Side-chain swaps in a nanobody against a bacterial nucleotidyltransferase domain protein

A glutamate at the end of a helix, ringed by the starting nanobody's CDR2 loop, was the most distinctive residue of the site on the target, a bacterial polymerase beta nucleotidyltransferase domain-containing protein. All structures and effects on binding were computed, so they are plausible estimates and not measurements.

Target sequence: MKADEVISRVADLCREHGAKKVILYGSRAKGTAGERSDIDIAVSGGADFDELLEKVEELPTLYSVDLLNMDTCRNDLLMEDIKQYGREI

Starting nanobody sequence: EVQLVESGGGVVQPGGSLRLSCAASGFTISKHKMTWYRQAAGIERELIASITPLGDTVYVDSVKGRFTISRDNSENTMYLQMNSLRAEDTGLYYCATKLQYYSHGRMVWGQGTLVTVSS

This is the structural model for those sequences.
Amino acid sequence: MKADEVISRVADLCREHGAKKVILYGSRAKGTAGERSDIDIAVSGGADFDELLEKVEELPTLYSVDLLNMDTCRNDLLMEDIKQYGREI
Amino acid sequence: EVQLVESGGGVVQPGGSLRLSCAASGFTISKHKMTWYRQAAGIERELIASITPLGDTVYVDSVKGRFTISRDNSENTMYLQMNSLRAEDTGLYYCATKLQYYSHGRMVWGQGTLVTVSS
């Protein structure tokens, strides 16, 4: 599975589990990613986050997928990065 | 406390085999995707194999057919069976997982076990 396919599958899982917003962030959103860079995805809007994590963990991919629950995130620097560079998907 | 401890590295001739172990404590490996990485001198760590909670496995092309990732949930231990070893497989081998911490995941790494393939 290529990175774009993994991103698409994670976005679908997020919406299936109640996410109202799905945002790509990190190096891939900034355009600085290498082929093997992490896939950083943030969700908001009341997703069933524990179940979402389980489903994402079952994806058979070599990419590292980082999920962030924006509803509970208390890291202001990370939230500002998402606001500035994030790309809704 | 959460900990991963690798073992089983050593010196082996090309074509030989090694079995690496990754003993986990402080969490249950069957609920997480578990991953092997390797790092050759002067190169970034590369992800080489993963096993999902349901037992699905994925490998990079360079090790596919030669390496087998597995786990024993009753021992809370993951394994990497490495066959047909080549000189380019030399490196420090790490196990890793991502654990949920509040709103995001955190990587947990072992210290690594050294594999040297030389004639």

Numbering ran sequentially along each chain, with no antibody scheme applied. On the target, that glutamate, Glu58, followed Glu57 and led into a loop bearing Pro60, Thr61 and Leu62, then a strand from Val65 to Asn69. The binder met the helix end with CDR1 and CDR2, the loop mainly with CDR2 and framework residues, and the strand with CDR3. Each candidate was built on the running best, initially the starting design, and compared with it. Swaps were carried forward only when the candidate ranked higher.

1. Lys33Thr, in CDR1, was predicted to diminish binding. The lysine had rested against target Glu57, bonded to it through its own backbone, and donated hydrogen bonds to the backbone of target Leu59 and Thr61. The variant could not be placed reliably, but threonine was probably too short to span this stretch.

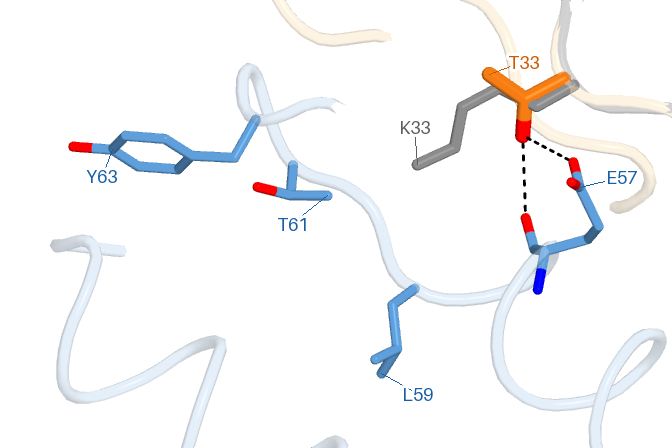
Lys33Thr, with the old side chain in gray, the new one in orange, and target Glu57, Leu59, Thr61 and Tyr63 in blue. In every panel, a dashed line is a polar contact in that particular model; a bond that most other predictions lack is treated as absent in the text.

2. Gln100His + Ser103Asp + His104Arg, all in CDR3, left the ranking about the same. His100 kept the contact with target Leu53, and Asp103 retained the backbone pairing with target Asn69. Both Asp103 and Arg104 settled against target Leu68, while binder Glu46 lost its salt bridge to target Arg36. Gains and losses may have cancelled.

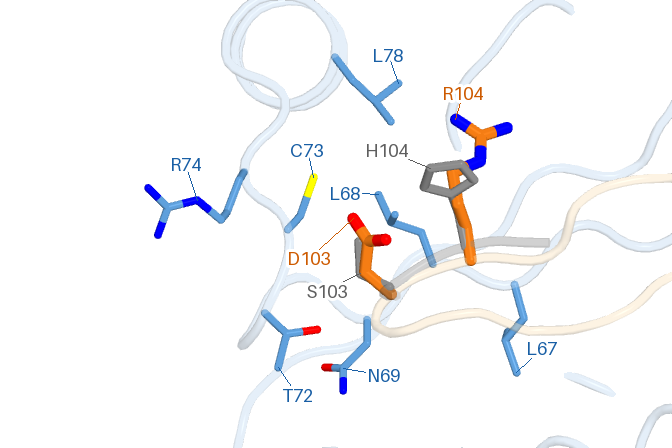
Ser103Asp and His104Arg, shown with target Leu68, Asn69, Thr72, Cys73 and their neighbors.

3. Val58Asp, in CDR2, ranked lower. Valine had lain against Pro60, Thr61 and Leu62 of the target loop, and no dependable arrangement emerged for the aspartate variant. A carboxylate is costly to strip of water, which likely made it a poor partner for this largely nonpolar surface.

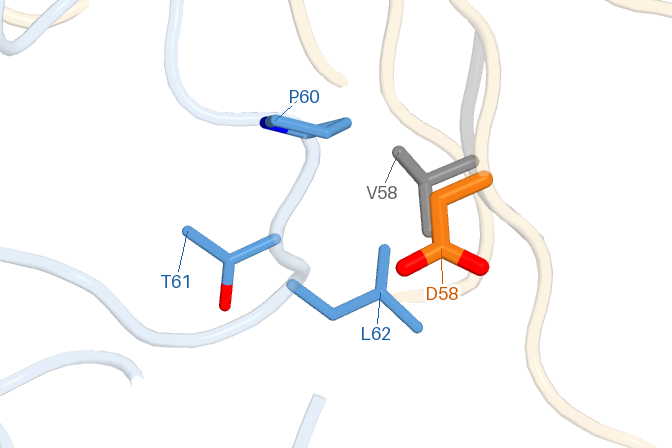
Val58Asp beside target Pro60, Thr61 and Leu62.

4. Lys98Arg, in CDR3, was predicted to boost binding greatly and gave the new running best. Lysine had formed a salt bridge with target Asp66 and hydrogen bonds to target Ser64 and the Val65 backbone. Arginine kept these, added a salt bridge to target Asp38, and pressed against Val65 and Asp66. Its broad guanidinium group apparently suited a site where both aspartates could be engaged at once. Elsewhere, the backbone of binder Gly105 gained a hydrogen bond to target Asp66, and binder Lys33 lost its bond to target Thr61.

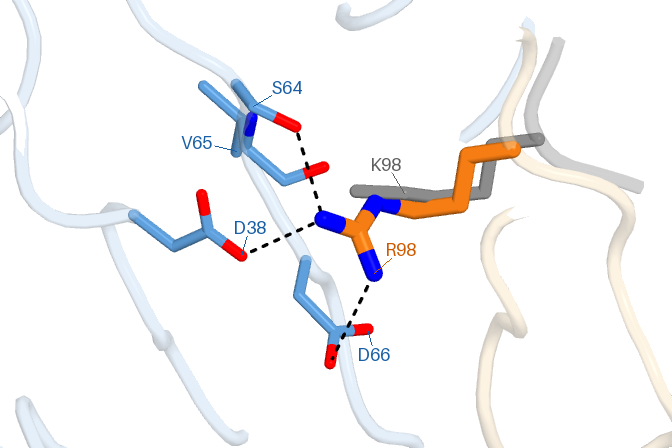
Lys98Arg with target Asp38, Ser64, Val65 and Asp66.

5. Leu54Lys + Tyr59Met + Gln100His ranked higher, and all three swaps were carried forward. In CDR2, Lys54 preserved the backbone hydrogen bond and packing with target Glu58 while bringing positive charge near it. Met59, like the tyrosine, only grazed target Leu62. In CDR3, His100 stayed on target Leu53, gave up the glutamine's contact with target Phe49, and bonded to the backbone of target Leu67. Binder Ser50 gained a hydrogen bond to the target Thr61 backbone, while binder Gly105 lost its bond to target Asp66. No single swap could be credited.

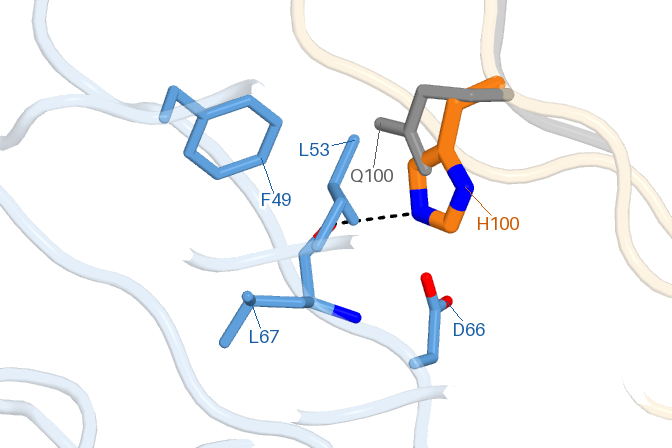
Gln100His with target Phe49, Leu53, Asp66 and Leu67.

6. Met59Leu made no appreciable difference to computed binding. Either side chain merely brushed target Leu62, so exchanging one nonpolar residue for another at this CDR2 position presumably changed little at the interface.

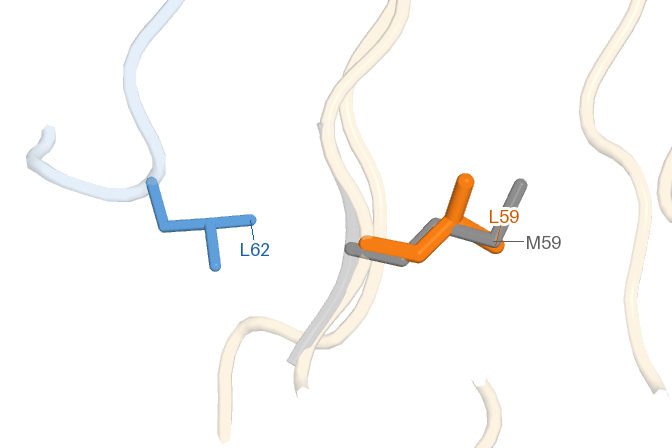
Met59Leu near target Leu62.

7. With Val58Thr, computed binding went down. Threonine still lay against target Thr61 and Leu62, but a hydrogen bond to the backbone of target Pro60 replaced valine's packing on that residue. Binder Thr52 also lost contact with Pro60, although binder Lys33 regained its bond to target Thr61. Since threonine and valine are close in shape, the result suggested that nonpolar contact was worth more here than a hydrogen bond.

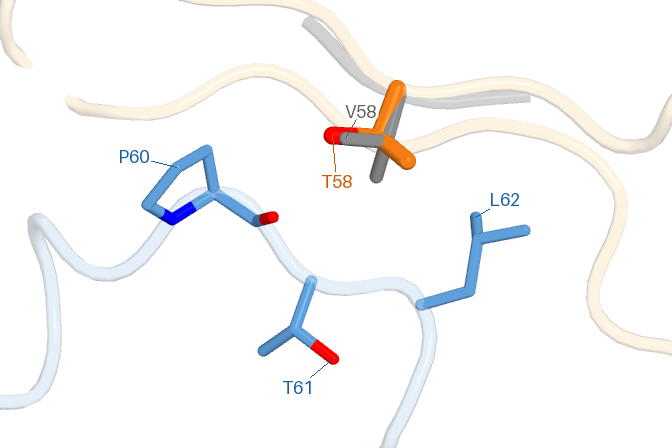
Val58Thr beside target Pro60, Thr61 and Leu62.

8. Tyr102Glu, in CDR3, ranked about level with the running best. Tyrosine had made only glancing contact with target Phe49 and Thr72, whereas glutamate formed a salt bridge with target Arg74. Ion pairs at the edge of an interface compete with water, which may explain why this one brought no benefit.

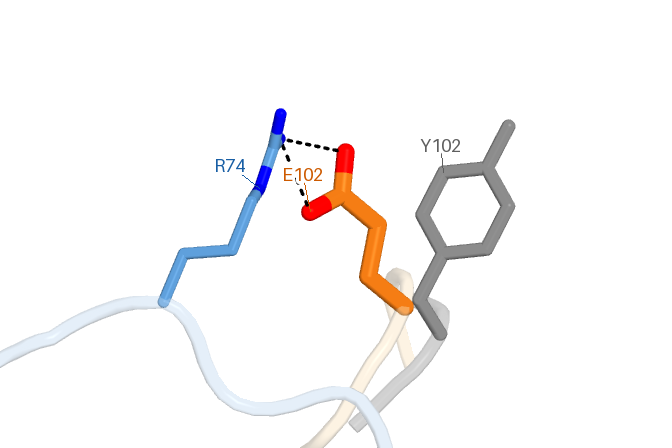
Tyr102Glu with target Arg74.

9. Gly105Arg, also in CDR3, was predicted to diminish binding sharply. Glycine had sat just within reach of target Asp66 and Leu67. Arginine leaned on Asp66 without forming a salt bridge, and binder His100 lost its bond to the Leu67 backbone, though binder Ser103 gained one to the backbone of target Thr72. The loop probably needed glycine's small size or flexibility to lie along the strand.

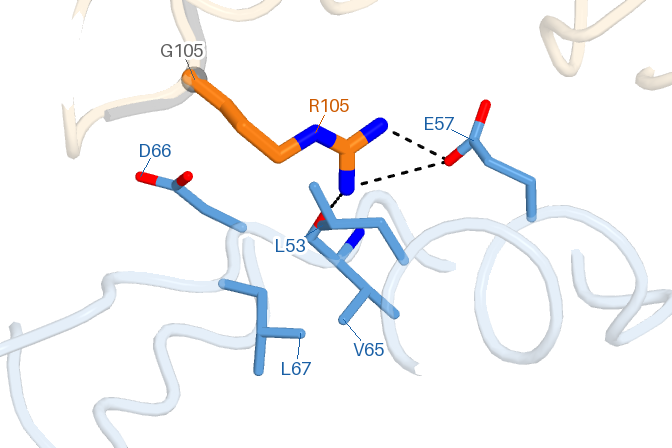
Gly105Arg with target Leu53, Glu57, Val65, Asp66 and Leu67.

10. Pro53Glu + Val58Tyr + Ser103Arg ranked far lower. In the running best, binder Pro53 had rested on target Glu57 and Glu58, Val58 on the target loop, and Ser103 on target Asn69, Thr72 and Cys73. The variant yielded no trustworthy complex. Charge repulsion at position 53 and crowding at 58 or 103 were all plausible, but their effects could not be separated.

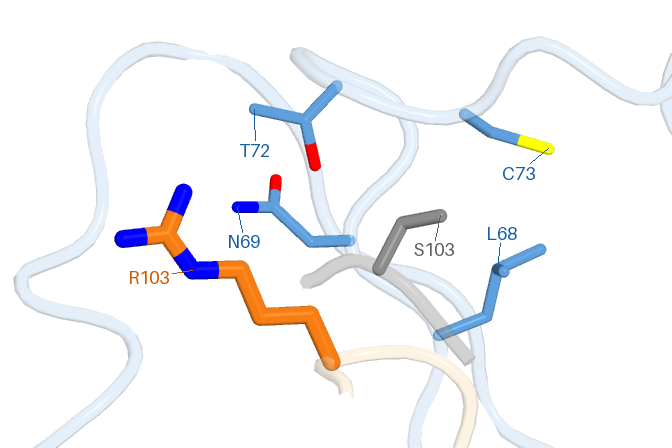
Ser103Arg, with the variant laid onto the earlier design's pose, near target Leu68, Asn69, Thr72 and Cys73.

11. His32Leu, in CDR1, left predicted binding essentially unchanged. Both residues hardly reached target Glu57, consistent with a side chain that contributed little to the interface.

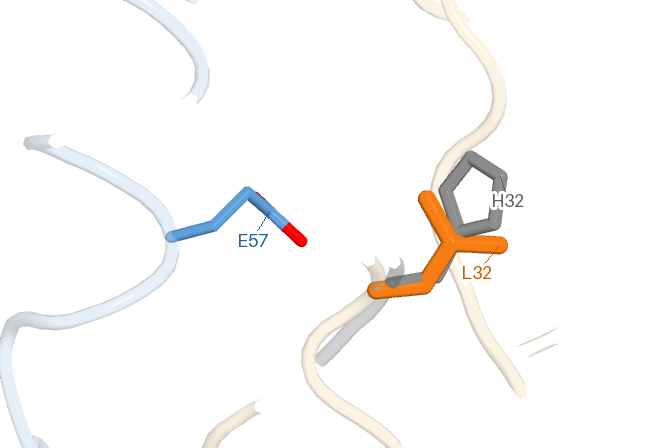
His32Leu near target Glu57.

12. Lys54Glu sent computed binding steeply down. The backbone hydrogen bond and packing with target Glu58 survived, but the swap put a negative charge next to that carboxylate. Repulsion was the likely cause, since leucine and lysine had both made the same contacts without such a conflict.

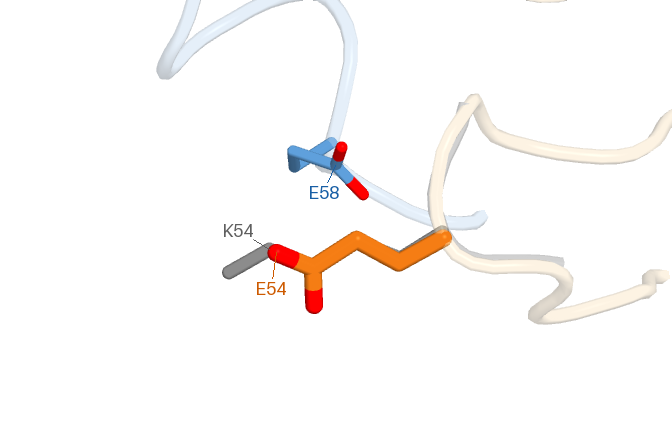
Lys54Glu beside target Glu58.

13. Asp56Arg, in CDR2, ranked about the same as the running best. Aspartate had sat close to the like charge of target Glu58. Arginine formed a salt bridge with that residue, bonded to its backbone and lay against target Pro60. These contacts looked more favorable and did not explain the flat result.

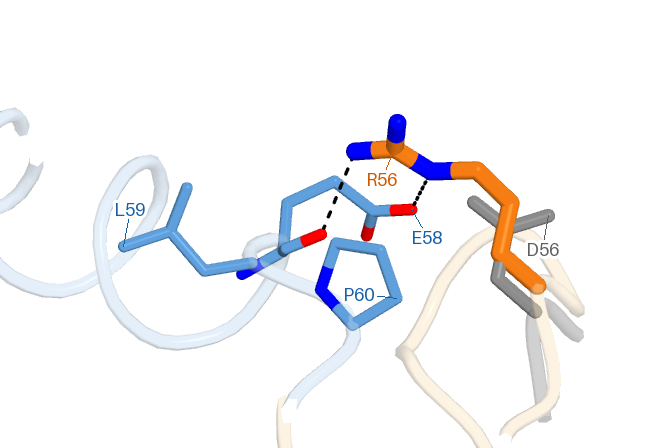
Asp56Arg with target Glu58, Leu59 and Pro60.

14. Ser50Asn + His100Val + Ser103Gln was predicted to diminish binding. Asn50, in CDR2, kept the bond to the target Thr61 backbone. Val100 touched target Glu57 in place of Leu53 and Leu67, and Gln103 made no lasting contact, losing the backbone pairing with target Asn69. Binder Tyr101 took up contact with target Leu53, but binder Arg98 lost its bond to target Val65, and binder Thr52 left target Pro60. CDR3 appeared to have loosened from the strand, though no one swap could be blamed.

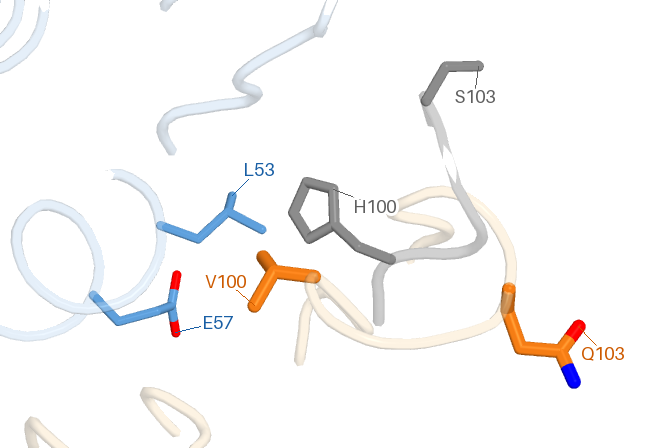
Ser103Gln and His100Val, with the old binder laid onto the new pose, shown with target Leu53 and Glu57.

15. After Lys31Arg, in CDR1, computed binding held steady. Lysine had only skimmed target Glu57, while arginine reached target Glu54 to form a salt bridge. As with Tyr102Glu, a new ion pair at the periphery seemed to be worth little.

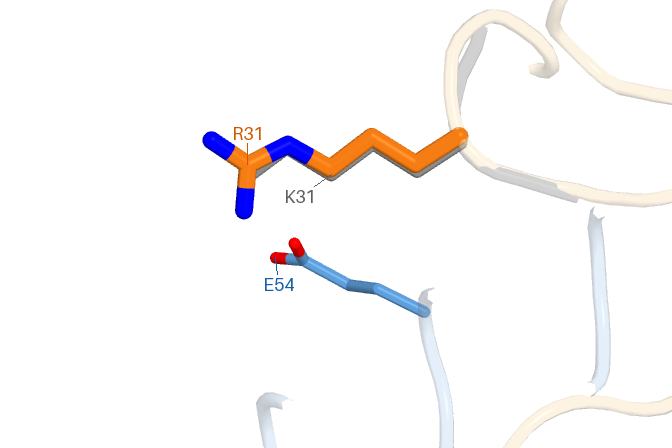
Lys31Arg with target Glu54.

16. Lys33Met was predicted to boost binding, and this candidate became the running best. Methionine kept the backbone hydrogen bond and packing with target Glu57, gave up lysine's bond to the target Leu59 backbone, and settled against target Thr61. Taken with Lys33Thr, this suggested that length mattered more than charge here. Methionine could plausibly fill the space without the cost of partly burying an ammonium group.

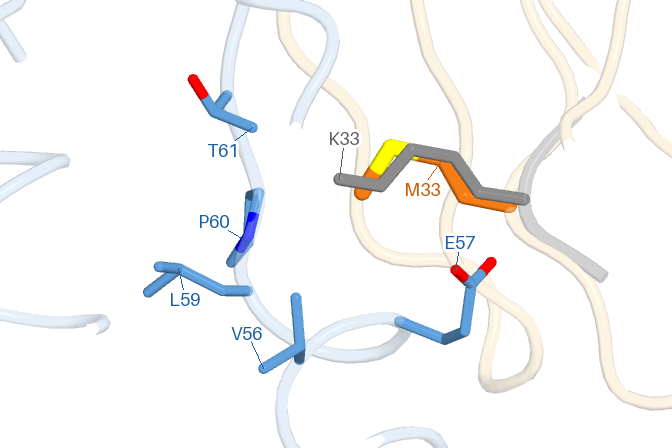
Lys33Met with target Val56, Glu57, Leu59, Pro60 and Thr61.

17. Thr52Arg, in CDR2, ranked far lower. Threonine had hydrogen-bonded to target Glu58 and fitted against both it and target Pro60. The variant's position on the target remained uncertain. Despite its complementary charge, arginine was probably too large for this close-fitting spot.

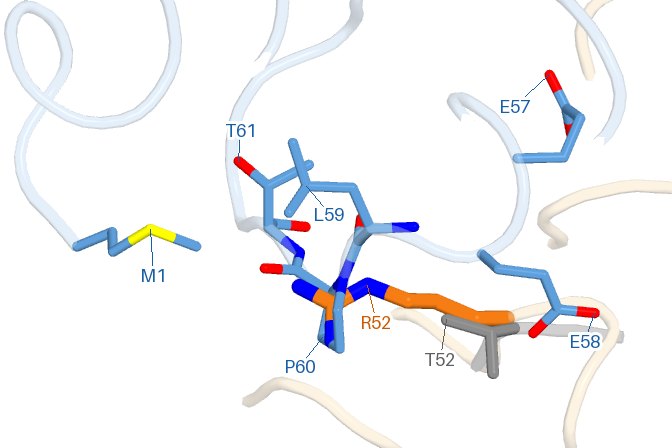
Thr52Arg, with the variant laid onto the earlier design's pose, near target Met1 and Glu57 through Thr61.

18. Tyr102Gly had no clear effect on the ranking. The tyrosine's faint contact with target Thr72 disappeared, and glycine remained marginally in touch with target Phe49. With tyrosine, glutamate and glycine ranking alike, this CDR3 side chain appeared dispensable.

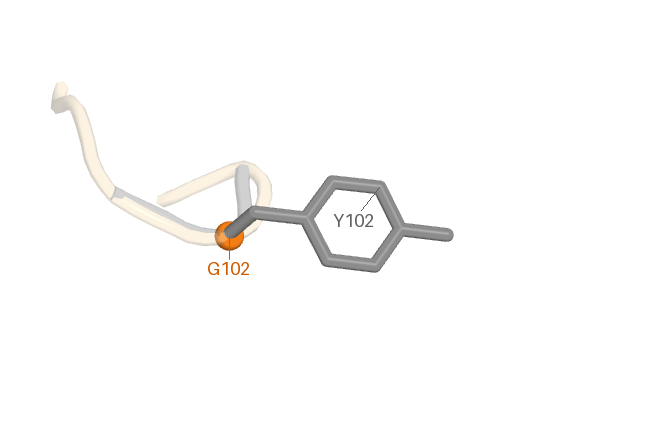
Tyr102Gly, with no target residue close enough to be drawn.

The best design overall was candidate 16, which carried Lys33Met + Leu54Lys + Tyr59Met + Lys98Arg + Gln100His. It ranked far higher than the starting design, and its interface was predicted with confidence.

Final nanobody sequence: EVQLVESGGGVVQPGGSLRLSCAASGFTISKHMMTWYRQAAGIERELIASITPKGDTVMVDSVKGRFTISRDNSENTMYLQMNSLRAEDTGLYYCATRLHYYSHGRMVWGQGTLVTVSS

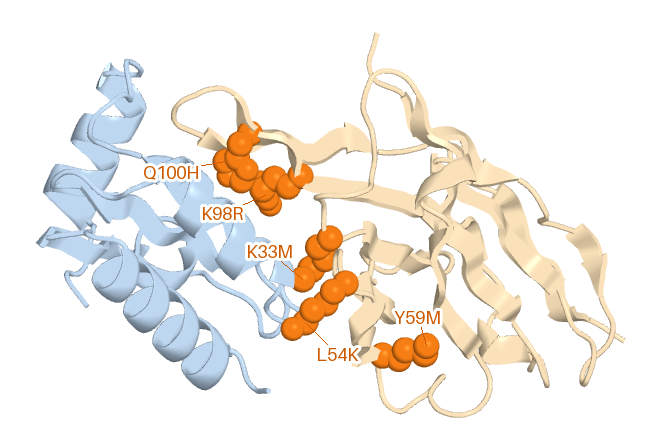
The whole final complex, with the target in pale blue, the binder in pale orange, and the side chains that differ from the start as orange spheres.

Above all, the predictions favored arginine at binder position 98, joining target Asp38 and Asp66 while bonding to Ser64 and Val65. The rest of CDR3 did best lying along the target strand, with binder His100 against target Phe49, Leu53 and the Leu67 backbone, Ser103 paired with target Asn69, and glycine at 105. At binder position 33, a long, uncharged side chain suited the space between target Glu57 and Thr61. Around target Glu58, the favored binder residues were the compact Thr52 and Pro53 and a nonacidic residue at 54, although Lys54, like His100, ranked higher only in combination. Target Pro60 and Leu62 were best matched by a small nonpolar residue at binder position 58, with framework Leu47 and Val60 also covering Leu62.

The predictions disfavored threonine at binder position 33, an acid at 54, polar replacements at 58, and bulky arginine at 52 or 105, even beside acidic target residues. The single swaps tried at binder positions 31, 32, 56, 59 and 102 made little difference, including those that added a salt bridge.